# Mutating a minibinder against an Echinicola nuclear transport factor 2 family protein

Target sequence: MTEKGKFLKSFNEAFANGDIKTVLDAMTDDVEWVIVGDKTILGKAAVQSELQQMMPKAPLKISLAQIITHGKEAAVSGKIKMKDESLYAFCDTYEFSGFKNPKIKKMVSFVIKVDQTA

Starting binder: SEENESEAEREARILRIARRLGREVVDKAAKEGKTRSEVVDEMMRELARKRKNKKFNKAAVYRLLLRLARMIMFGADDENVLKTGKELMEALN

The two are predicted to dock like this:
Amino acid sequence: MTEKGKFLKSFNEAFANGDIKTVLDAMTDDVEWVIVGDKTILGKAAVQSELQQMMPKAPLKISLAQIITHGKEAAVSGKIKMKDESLYAFCDTYEFSGFKNPKIKKMVSFVIKVDQTA
Amino acid sequence: SEENESEAEREARILRIARRLGREVVDKAAKEGKTRSEVVDEMMRELARKRKNKKFNKAAVYRLLLRLARMIMFGADDENVLKTGKELMEALN
Repeated sequence: MTEKGKFLKSFNEAFANGDIKTVLDAMTDDVEWVIVGDKTILGKAAVQSELQQMMPKAPLKISLAQIITHGKEAAVSGKIKMKDESLYAFCDTYEFSGFKNPKIKKMVSFVIKVDQTA
Repeated sequence: SEENESEAEREARILRIARRLGREVVDKAAKEGKTRSEVVDEMMRELARKRKNKKFNKAAVYRLLLRLARMIMFGADDENVLKTGKELMEALN
């Protein structure tokens, strides 16, 4: 697994654990977060406000499927199970800032609710 | 009754309504293959029709309905859902 792959694994685990500080530290100050079919969140301060309102105190169960990295871009897919047992599939794409100590400059999230039929 | 509803009873009612509205957006989007924005647009059109000529803060209601849907998807805690529900009630006033 690439260094960017390890970074994204830790990032998604921090997100699932409600570790807002680690999530924000992984982003640039001018980060753009596109939640497809919902809203676009611009800047680290706005992302912080969103996460503080949304993230539960109790950790969520996350399962990562694929982590794909190429150059300054990446994609991560997986599932998150909520405490009420509802299941969500996601695929997030990433653009990193630069070569050294890269941070997330842009994140595009595709999230859908799925049935637990298997 | 409306005259004797305690603050605790009012908050419980607002929380129930807020969670129901958020779940409605998420579930309808999934069932009908629509974005959450599309579902909220439909709900806004229905709300405007039911209120006839009565004005309300359309931009705030749209934003707050989408936020409630996100809160359902992220599993937001009751205190945050309630806060957003109170903002929604104010925006509908």

All structures and binding outcomes here were computed, and none was tested experimentally.

## Round 1: Asp27Glu/Arg36Gln/Ser37Leu

Given Asp27Glu/Arg36Gln/Ser37Leu, binding was expected to be greatly diminished relative to the starting design, the initial template. In the template, Asp27 (helix 1) formed a salt bridge with target Lys113. In helix 2, Arg36 paired with target Asp38 and hydrogen-bonded to the Val111 backbone, while Ser37 bonded to the Gly37 backbone. The variant could not be placed reliably, but neutral glutamine cannot replace arginine's ion pair.

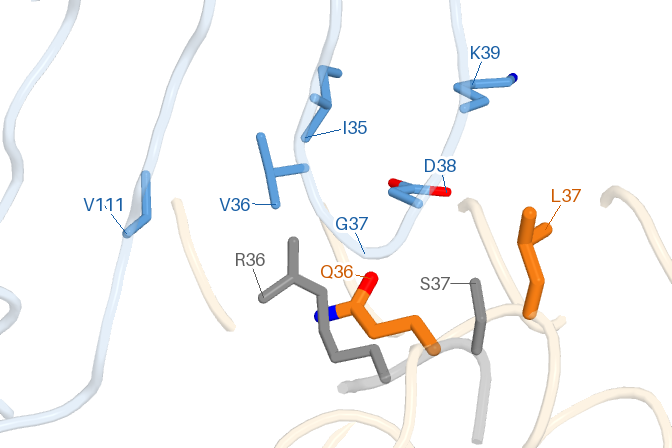
Arg36Gln and Ser37Leu near target Gly37, Asp38 and Val111, with old side chains gray, new ones orange and target residues blue. In every panel, a dashed line is a polar contact in that particular model; the description keeps to bonds found in a majority of the models.

## Round 2: Arg70Lys/Phe74Tyr/Glu79Leu

The Arg70Lys/Phe74Tyr/Glu79Leu variant was predicted to bind far worse, and its position was uncertain. In binder helix 3, Arg70 had bridged target Asp38 and Glu50, and Phe74 had nestled against Phe15, Trp33 and Met54. Tyrosine may have brought a hydroxyl into that nonpolar patch, while leucine removed the charge pairing Glu79 (helix 4) with target Lys57.

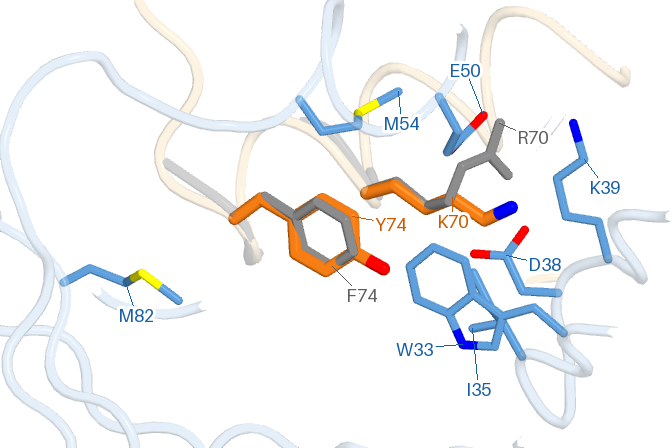
Arg70Lys and Phe74Tyr, overlaid on the template's pose, near target Trp33, Asp38, Glu50 and Met54.

## Round 3: Asp27Gly/Arg70His/Ala76Ile

For modelled binding, Asp27Gly/Arg70His/Ala76Ile was strongly detrimental, leaving no dependable arrangement. Glycine could not pair with target Lys113, and histidine lacked arginine's reach toward Asp38 and Glu50. The binder's loop residue Ala76 had made a backbone hydrogen bond with target Met54, a close approach that isoleucine might crowd.

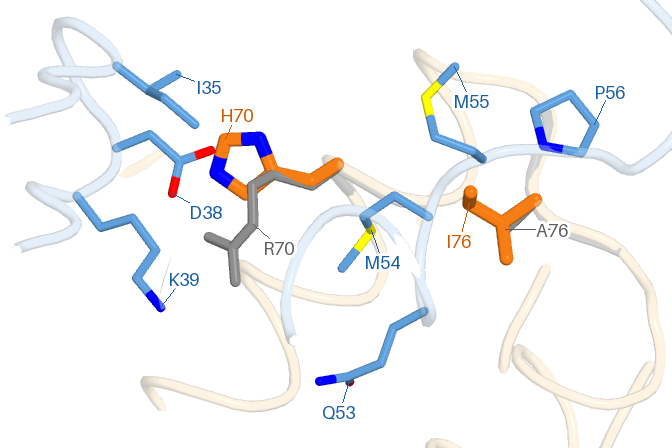
Arg70His and Ala76Ile, overlaid on the template's pose, near target Asp38 and Met54.

## Round 4: Thr35Ser/Arg36Phe/Glu79Lys

As a result of Thr35Ser/Arg36Phe/Glu79Lys, much predicted affinity was lost, along with any clear binding mode. The binder's loop residue Thr35, which had rested against target Gly37, gave up a methyl group. Phenylalanine could not supply Arg36's polar bonds, and Lys79 may have repelled target Lys57.

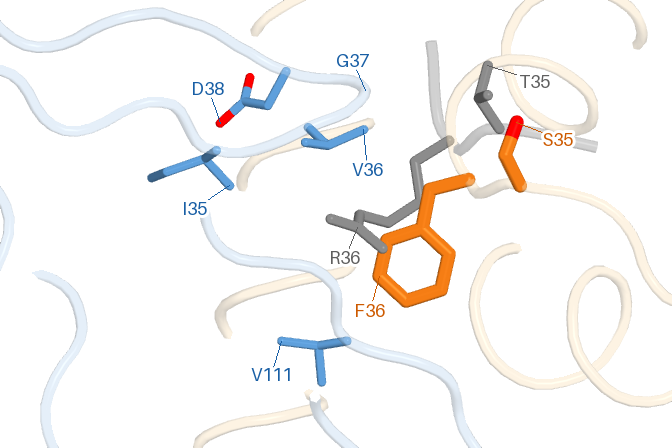
Thr35Ser and Arg36Phe near target Gly37, Asp38 and Val111.

## Round 5: Leu66Phe/Arg70Gly/Asn80Ile

With Leu66Phe/Arg70Gly/Asn80Ile, expected binding fell sharply, and no trustworthy complex emerged. Leu66 (helix 3) had touched target Asp38, and Asn80 (helix 4) had hydrogen-bonded to the Gln53 backbone, which isoleucine's side chain cannot do. Glycine eliminated Arg70's side chain and may also have loosened the helix.

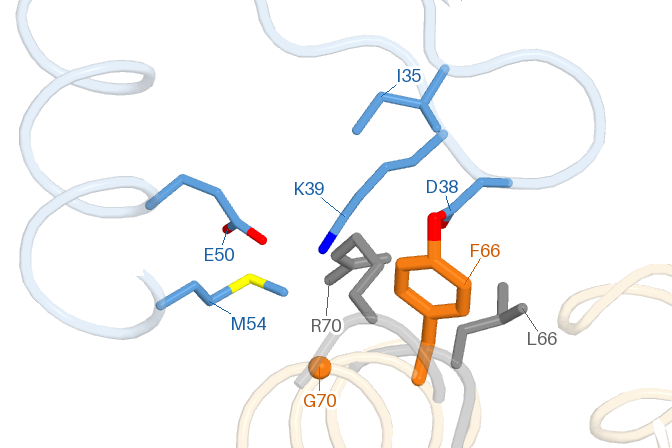
Leu66Phe and Arg70Gly near target Asp38, Glu50 and Met54.

## Round 6: Ser37Asp/Leu66Ser/Ala76Phe

For Ser37Asp/Leu66Ser/Ala76Phe, the modelled interface was far worse and poorly defined. The mutations put a negative charge near target Asp38, shrank the leucine that had contacted it, and replaced the alanine beside target Met54 with a large ring. Any of these could have contributed.

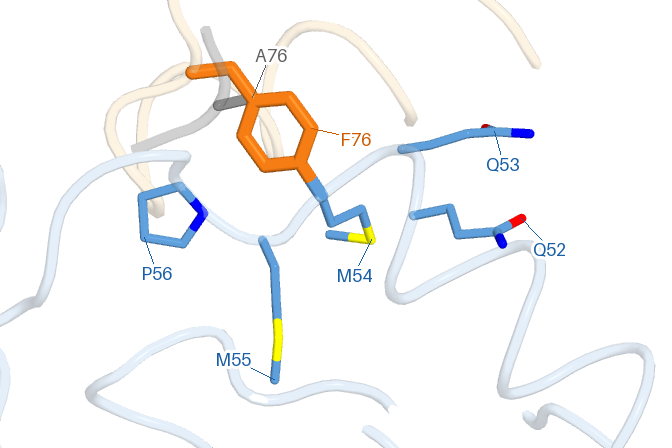
Ala76Phe near target Gln53, Met54 and Pro56.

## Round 7: Asp27Trp/Arg36Val/Glu79Asp

As far as predicted binding went, Asp27Trp/Arg36Val/Glu79Asp was highly detrimental, with no settled placement. Tryptophan and valine removed the charges facing target Lys113 and Asp38, respectively. Aspartate kept its charge but had less reach toward target Lys57, so all three salt bridges were plausibly compromised.

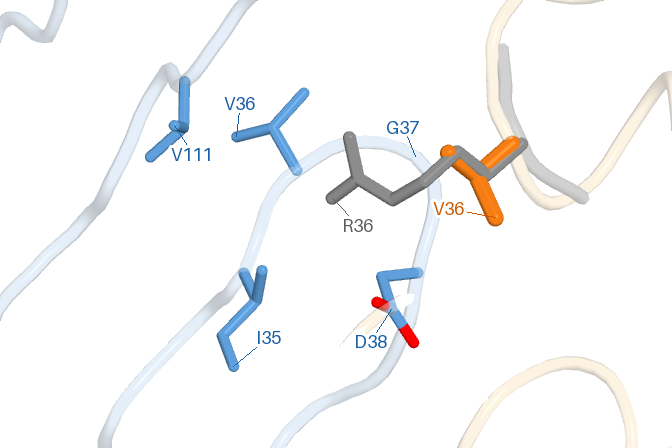
Arg36Val, overlaid on the template's pose, near target Asp38 and Val111.

## Round 8: Arg36Phe/Gly75Ile/Glu79Trp

Following Arg36Phe/Gly75Ile/Glu79Trp, computed affinity dropped steeply, and the docking became unreliable. Aromatic rings replaced the charged partners of target Asp38 and Lys57. Binder Gly75 had only grazed target Met54, Pro56 and Met82, but isoleucine might have restricted its loop's conformation.

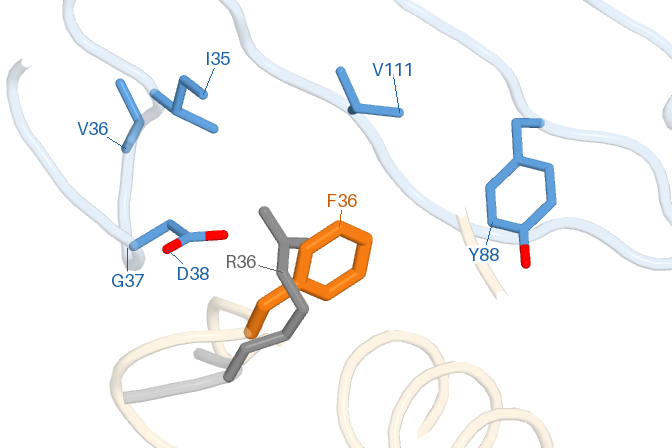
Arg36Phe, overlaid on the template's pose, near target Asp38, Tyr88 and Val111.

## Round 9: Arg70Tyr

Given Arg70Tyr, expected binding was essentially unaltered, and the template was retained. Tyrosine gave up the salt bridges to target Asp38 and Glu50, but lay along the strand residues Ile35, Asp38 and Lys39 and hydrogen-bonded to Asp38. It also removed a positive charge near Lys39.

Elsewhere, binder Arg23 gained a salt bridge to target Asp84, while Val26 and Asp27 lost contact with Lys113. These exchanges apparently balanced, suggesting that position 70 did not strictly need a charge.

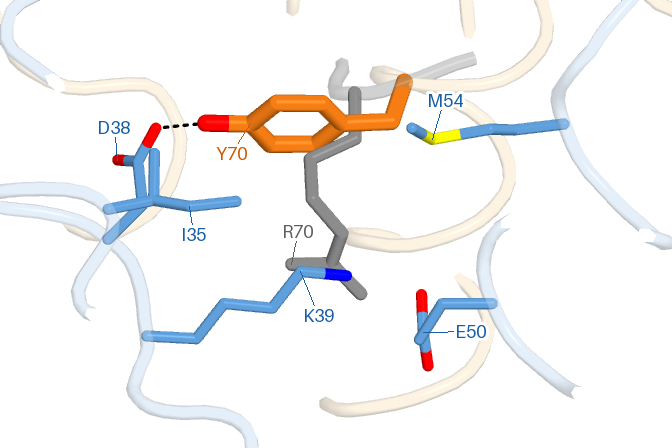
Arg70Tyr near target Ile35, Asp38, Lys39 and Glu50.

## Round 10: Arg36Ile/Arg70Tyr/Gly75Ser

The Arg36Ile/Arg70Tyr/Gly75Ser variant was predicted to bind much worse and could not be positioned with confidence. Because Arg70Tyr alone had been tolerated, the added mutations were implicated, separately or in combination with it. Target Asp38 now had neither arginine partner, and serine may have constrained the binder's loop.

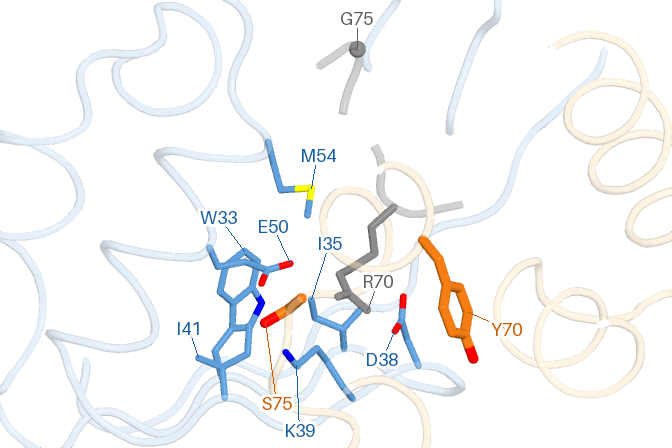
Arg70Tyr and Gly75Ser, overlaid on the template's pose, near target Ile35, Asp38 and Met54.

## Round 11: Phe74Leu

For predicted binding, Phe74Leu was severely detrimental, leaving the binder's location in doubt. Leucine is also hydrophobic, but smaller and not flat. This single mutation suggested that the patch formed by target Phe15, Trp33 and Met54 depended on the ring's size and shape.

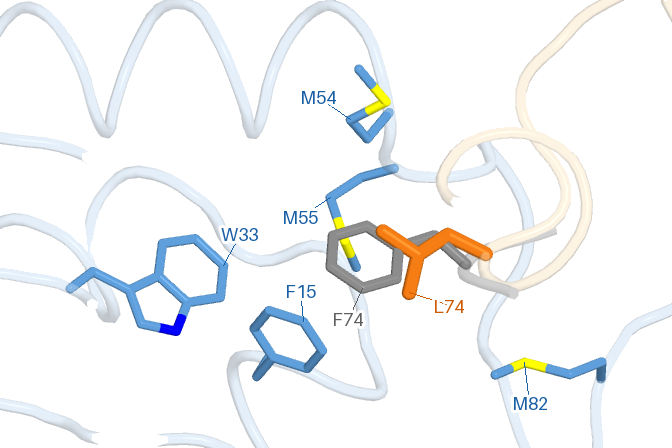
Phe74Leu near target Phe15, Trp33 and Met54.

## Round 12: Lys54Pro/Met71Gln/Asp77Ser

As a result of Lys54Pro/Met71Gln/Asp77Ser, predicted affinity was gained, and this variant became the template. In binder helix 3, Met71 had leaned against target Gln53 and Met54. Glutamine kept the Met54 contact and added a hydrogen bond to the Gln53 backbone.

In the binder's loops, Ser77 lost aspartate's contacts with target Pro56 and Lys57, while position 54 had no persistent target contact before or after. Binder Arg23 also gained a salt bridge to target Asp84, though Val26 lost its contacts. The new hydrogen bond may have helped, but no mutation could be credited individually.

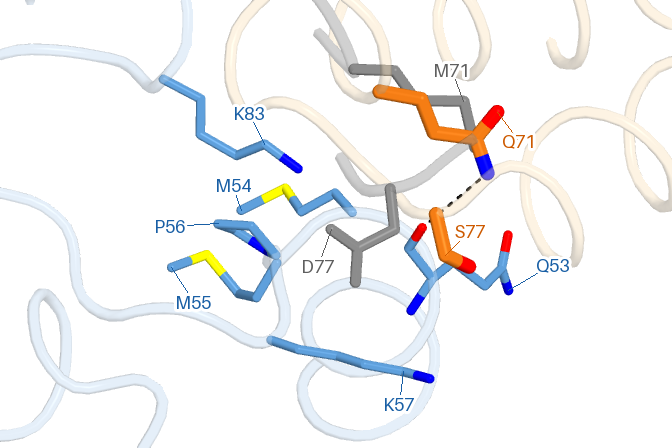
Met71Gln and Asp77Ser near target Gln53, Met54, Pro56 and Lys57.

## Round 13: Gln71His

Given Gln71His, expected binding was greatly diminished against the new template, with no credible placement. Methionine and glutamine, both flexible and slender, had fitted beside target Gln53 and Met54. Histidine can hydrogen-bond, but its rigid ring probably suited this helical surface less well.

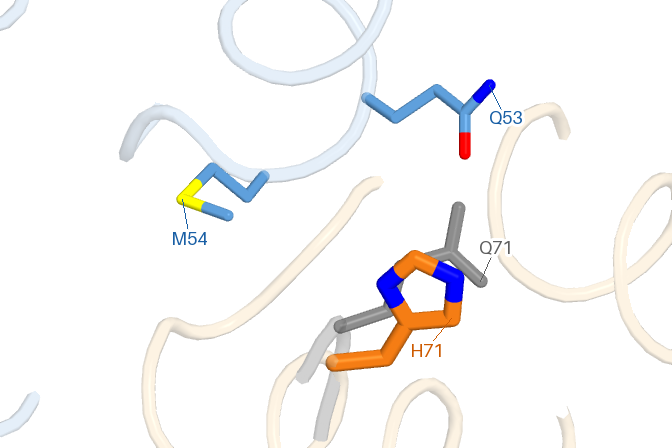
Gln71His near target Gln53 and Met54.

## Round 14: Asp27Asn/Arg36Tyr/Phe74Ile

For Asp27Asn/Arg36Tyr/Phe74Ile, the predicted interface was much worse and unresolved. In this template, Asp27 only brushed target Lys113, but Arg36 still paired with Asp38, and Phe74 contacted Phe15, Met54, Met55, Leu60 and Met82. Losing that ring, as in round 11, could have sufficed, although the arginine's charge disappeared too.

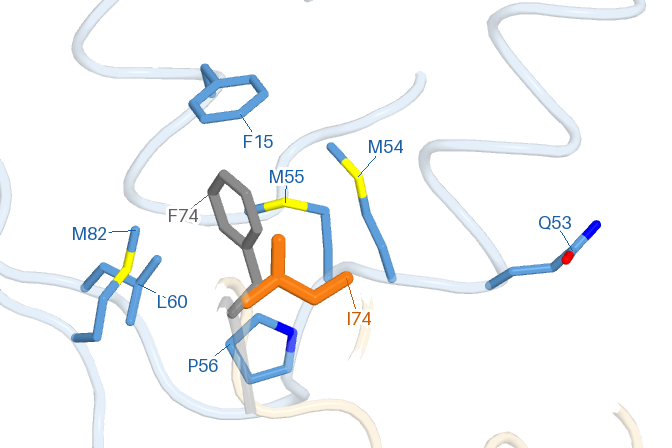
Phe74Ile, overlaid on the template's pose, near target Phe15, Met54, Leu60 and Met82.

## Round 15: Arg70Phe/Phe74Leu/Gly75Val

In terms of modelled binding, Arg70Phe/Phe74Leu/Gly75Val was very detrimental, and the complex remained uncertain. It repeated the damaging Phe74Leu mutation and put a branched residue in the adjoining loop. Phe70 could offer target Asp38 neither arginine's charge nor tyrosine's hydroxyl.

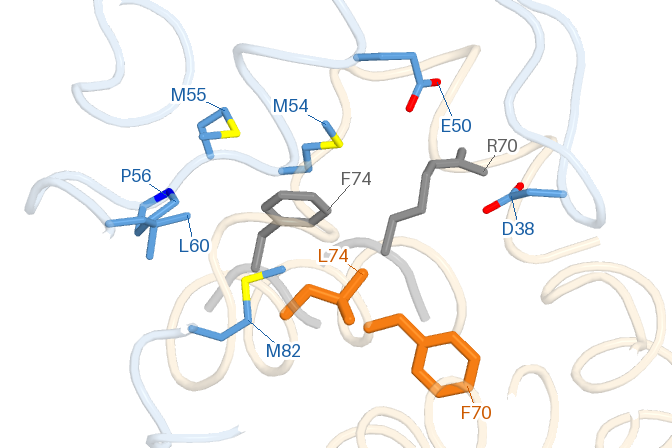
Arg70Phe and Phe74Leu, overlaid on the template's pose, near target Asp38, Glu50, Met54 and Leu60.

## Round 16: Ser77Glu

Through Ser77Glu, predicted affinity was gained, and the mutation joined the template. Serine had made no lasting target contact, whereas glutamate lay against target Lys57 and hydrogen-bonded to its backbone, a bond the original aspartate had also made. Reaching this target loop apparently outweighed the loss of binder Asn80's hydrogen bond to Gln53.

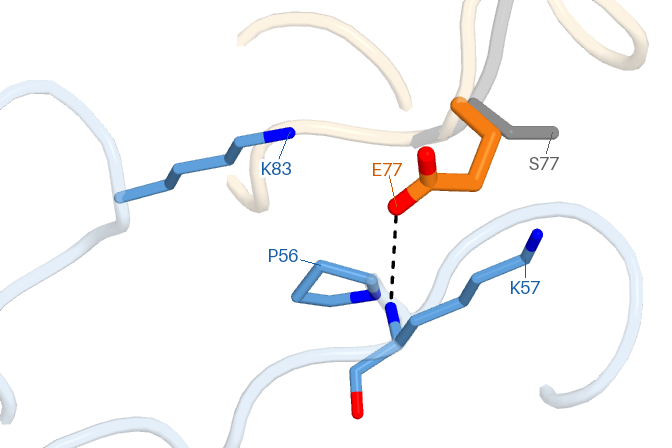
Ser77Glu near target Pro56, Lys57 and Lys83.

## Round 17: Glu5Ser

Given Glu5Ser, the model expected practically unaltered binding, so the template stood. Neither residue at this loop position near the binder's N-terminus consistently touched the target, which probably explained the indifference.

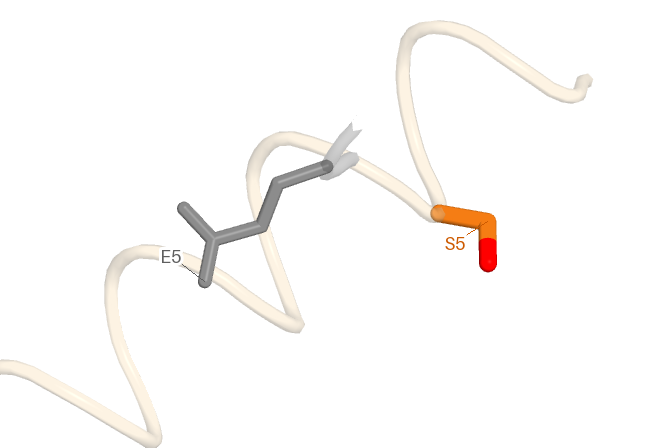
Glu5Ser, with the old binder overlaid on the new pose and no target residue near enough to draw.

## Round 18: Arg67Gln

The Arg67Gln variant was predicted to bind about as well as the template and was not adopted. In binder helix 3, Arg67 had formed a salt bridge with target Glu50 and touched Gln53. Glutamine lost the bridge but hydrogen-bonded to Gln53, while binder Arg70 gained packing against Glu50, perhaps compensating.

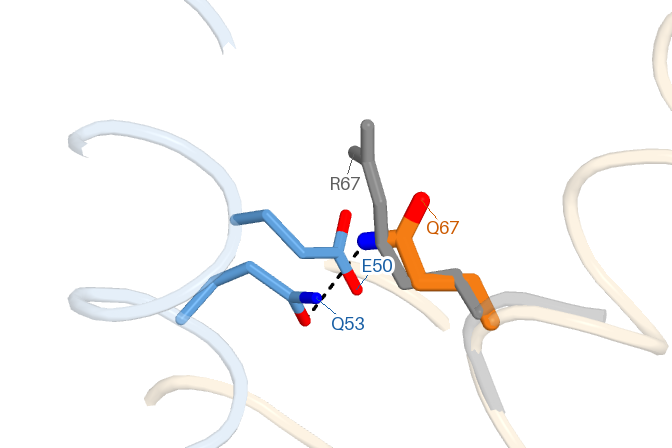
Arg67Gln near target Glu50 and Gln53.

## Round 19: Glu5Ser/Ser37Arg/Glu87Lys

For computed binding, Glu5Ser/Ser37Arg/Glu87Lys was roughly neutral, and the template was kept. Binder positions 5 and 87 (helix 4) made no sustained target contacts. Arg37 preserved serine's backbone-to-backbone bond with target Gly37 and rested against Gly37 and Asp38. That bond needs no particular side chain, which may explain the tolerance.

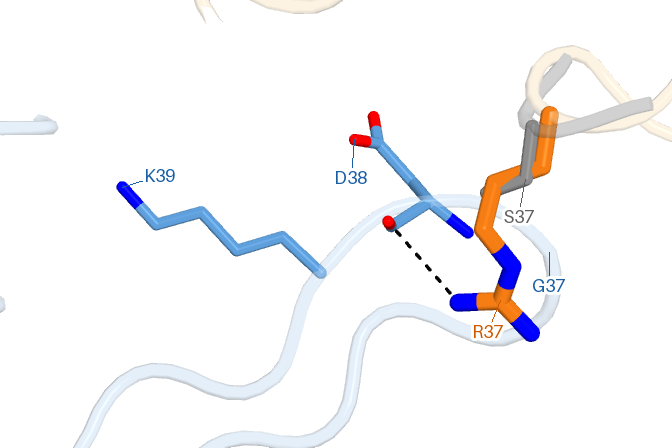
Ser37Arg near target Gly37, Asp38 and Lys39.

## The final design

The best design was the round 16 template, carrying Lys54Pro/Met71Gln/Asp77Glu relative to the start. Its interface was confidently modelled, and its predicted binding was far better than the starting design's.

Final sequence: SEENESEAEREARILRIARRLGREVVDKAAKEGKTRSEVVDEMMRELARKRKNPKFNKAAVYRLLLRLARQIMFGAEDENVLKTGKELMEALN

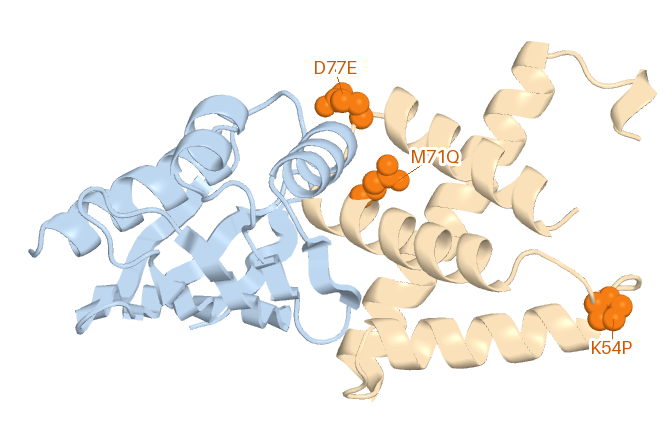
The final complex, with the target pale blue, the binder pale orange and side chains differing from the start as orange spheres.

## What the target wants from a binder

The predictions favored phenylalanine at binder position 74, against target Phe15, Met54, Met55, Leu60 and Met82. They also favored a flexible side chain at 71, with glutamine bonding to the target's Gln53 backbone, and glutamate over serine at 77 to reach Lys57.

Around target Asp38, the favored arrangement combined binder Arg36, a long hydrogen-bonding side chain at 70 (arginine or tyrosine), and backbone bonds from positions 36 and 37 to Gly37. Binder Arg23, Asp27 and Arg67 added salt bridges to target Asp84, Lys113 and Glu50, although glutamine served equally at 67.

The clearest mutations to avoid were Phe74Leu and Gln71His, each predicted to be very damaging alone. Replacing binder Arg36 or Glu79, or enlarging Gly75 or Ala76, always accompanied large predicted losses, but only alongside other mutations, so those cautions remained tentative.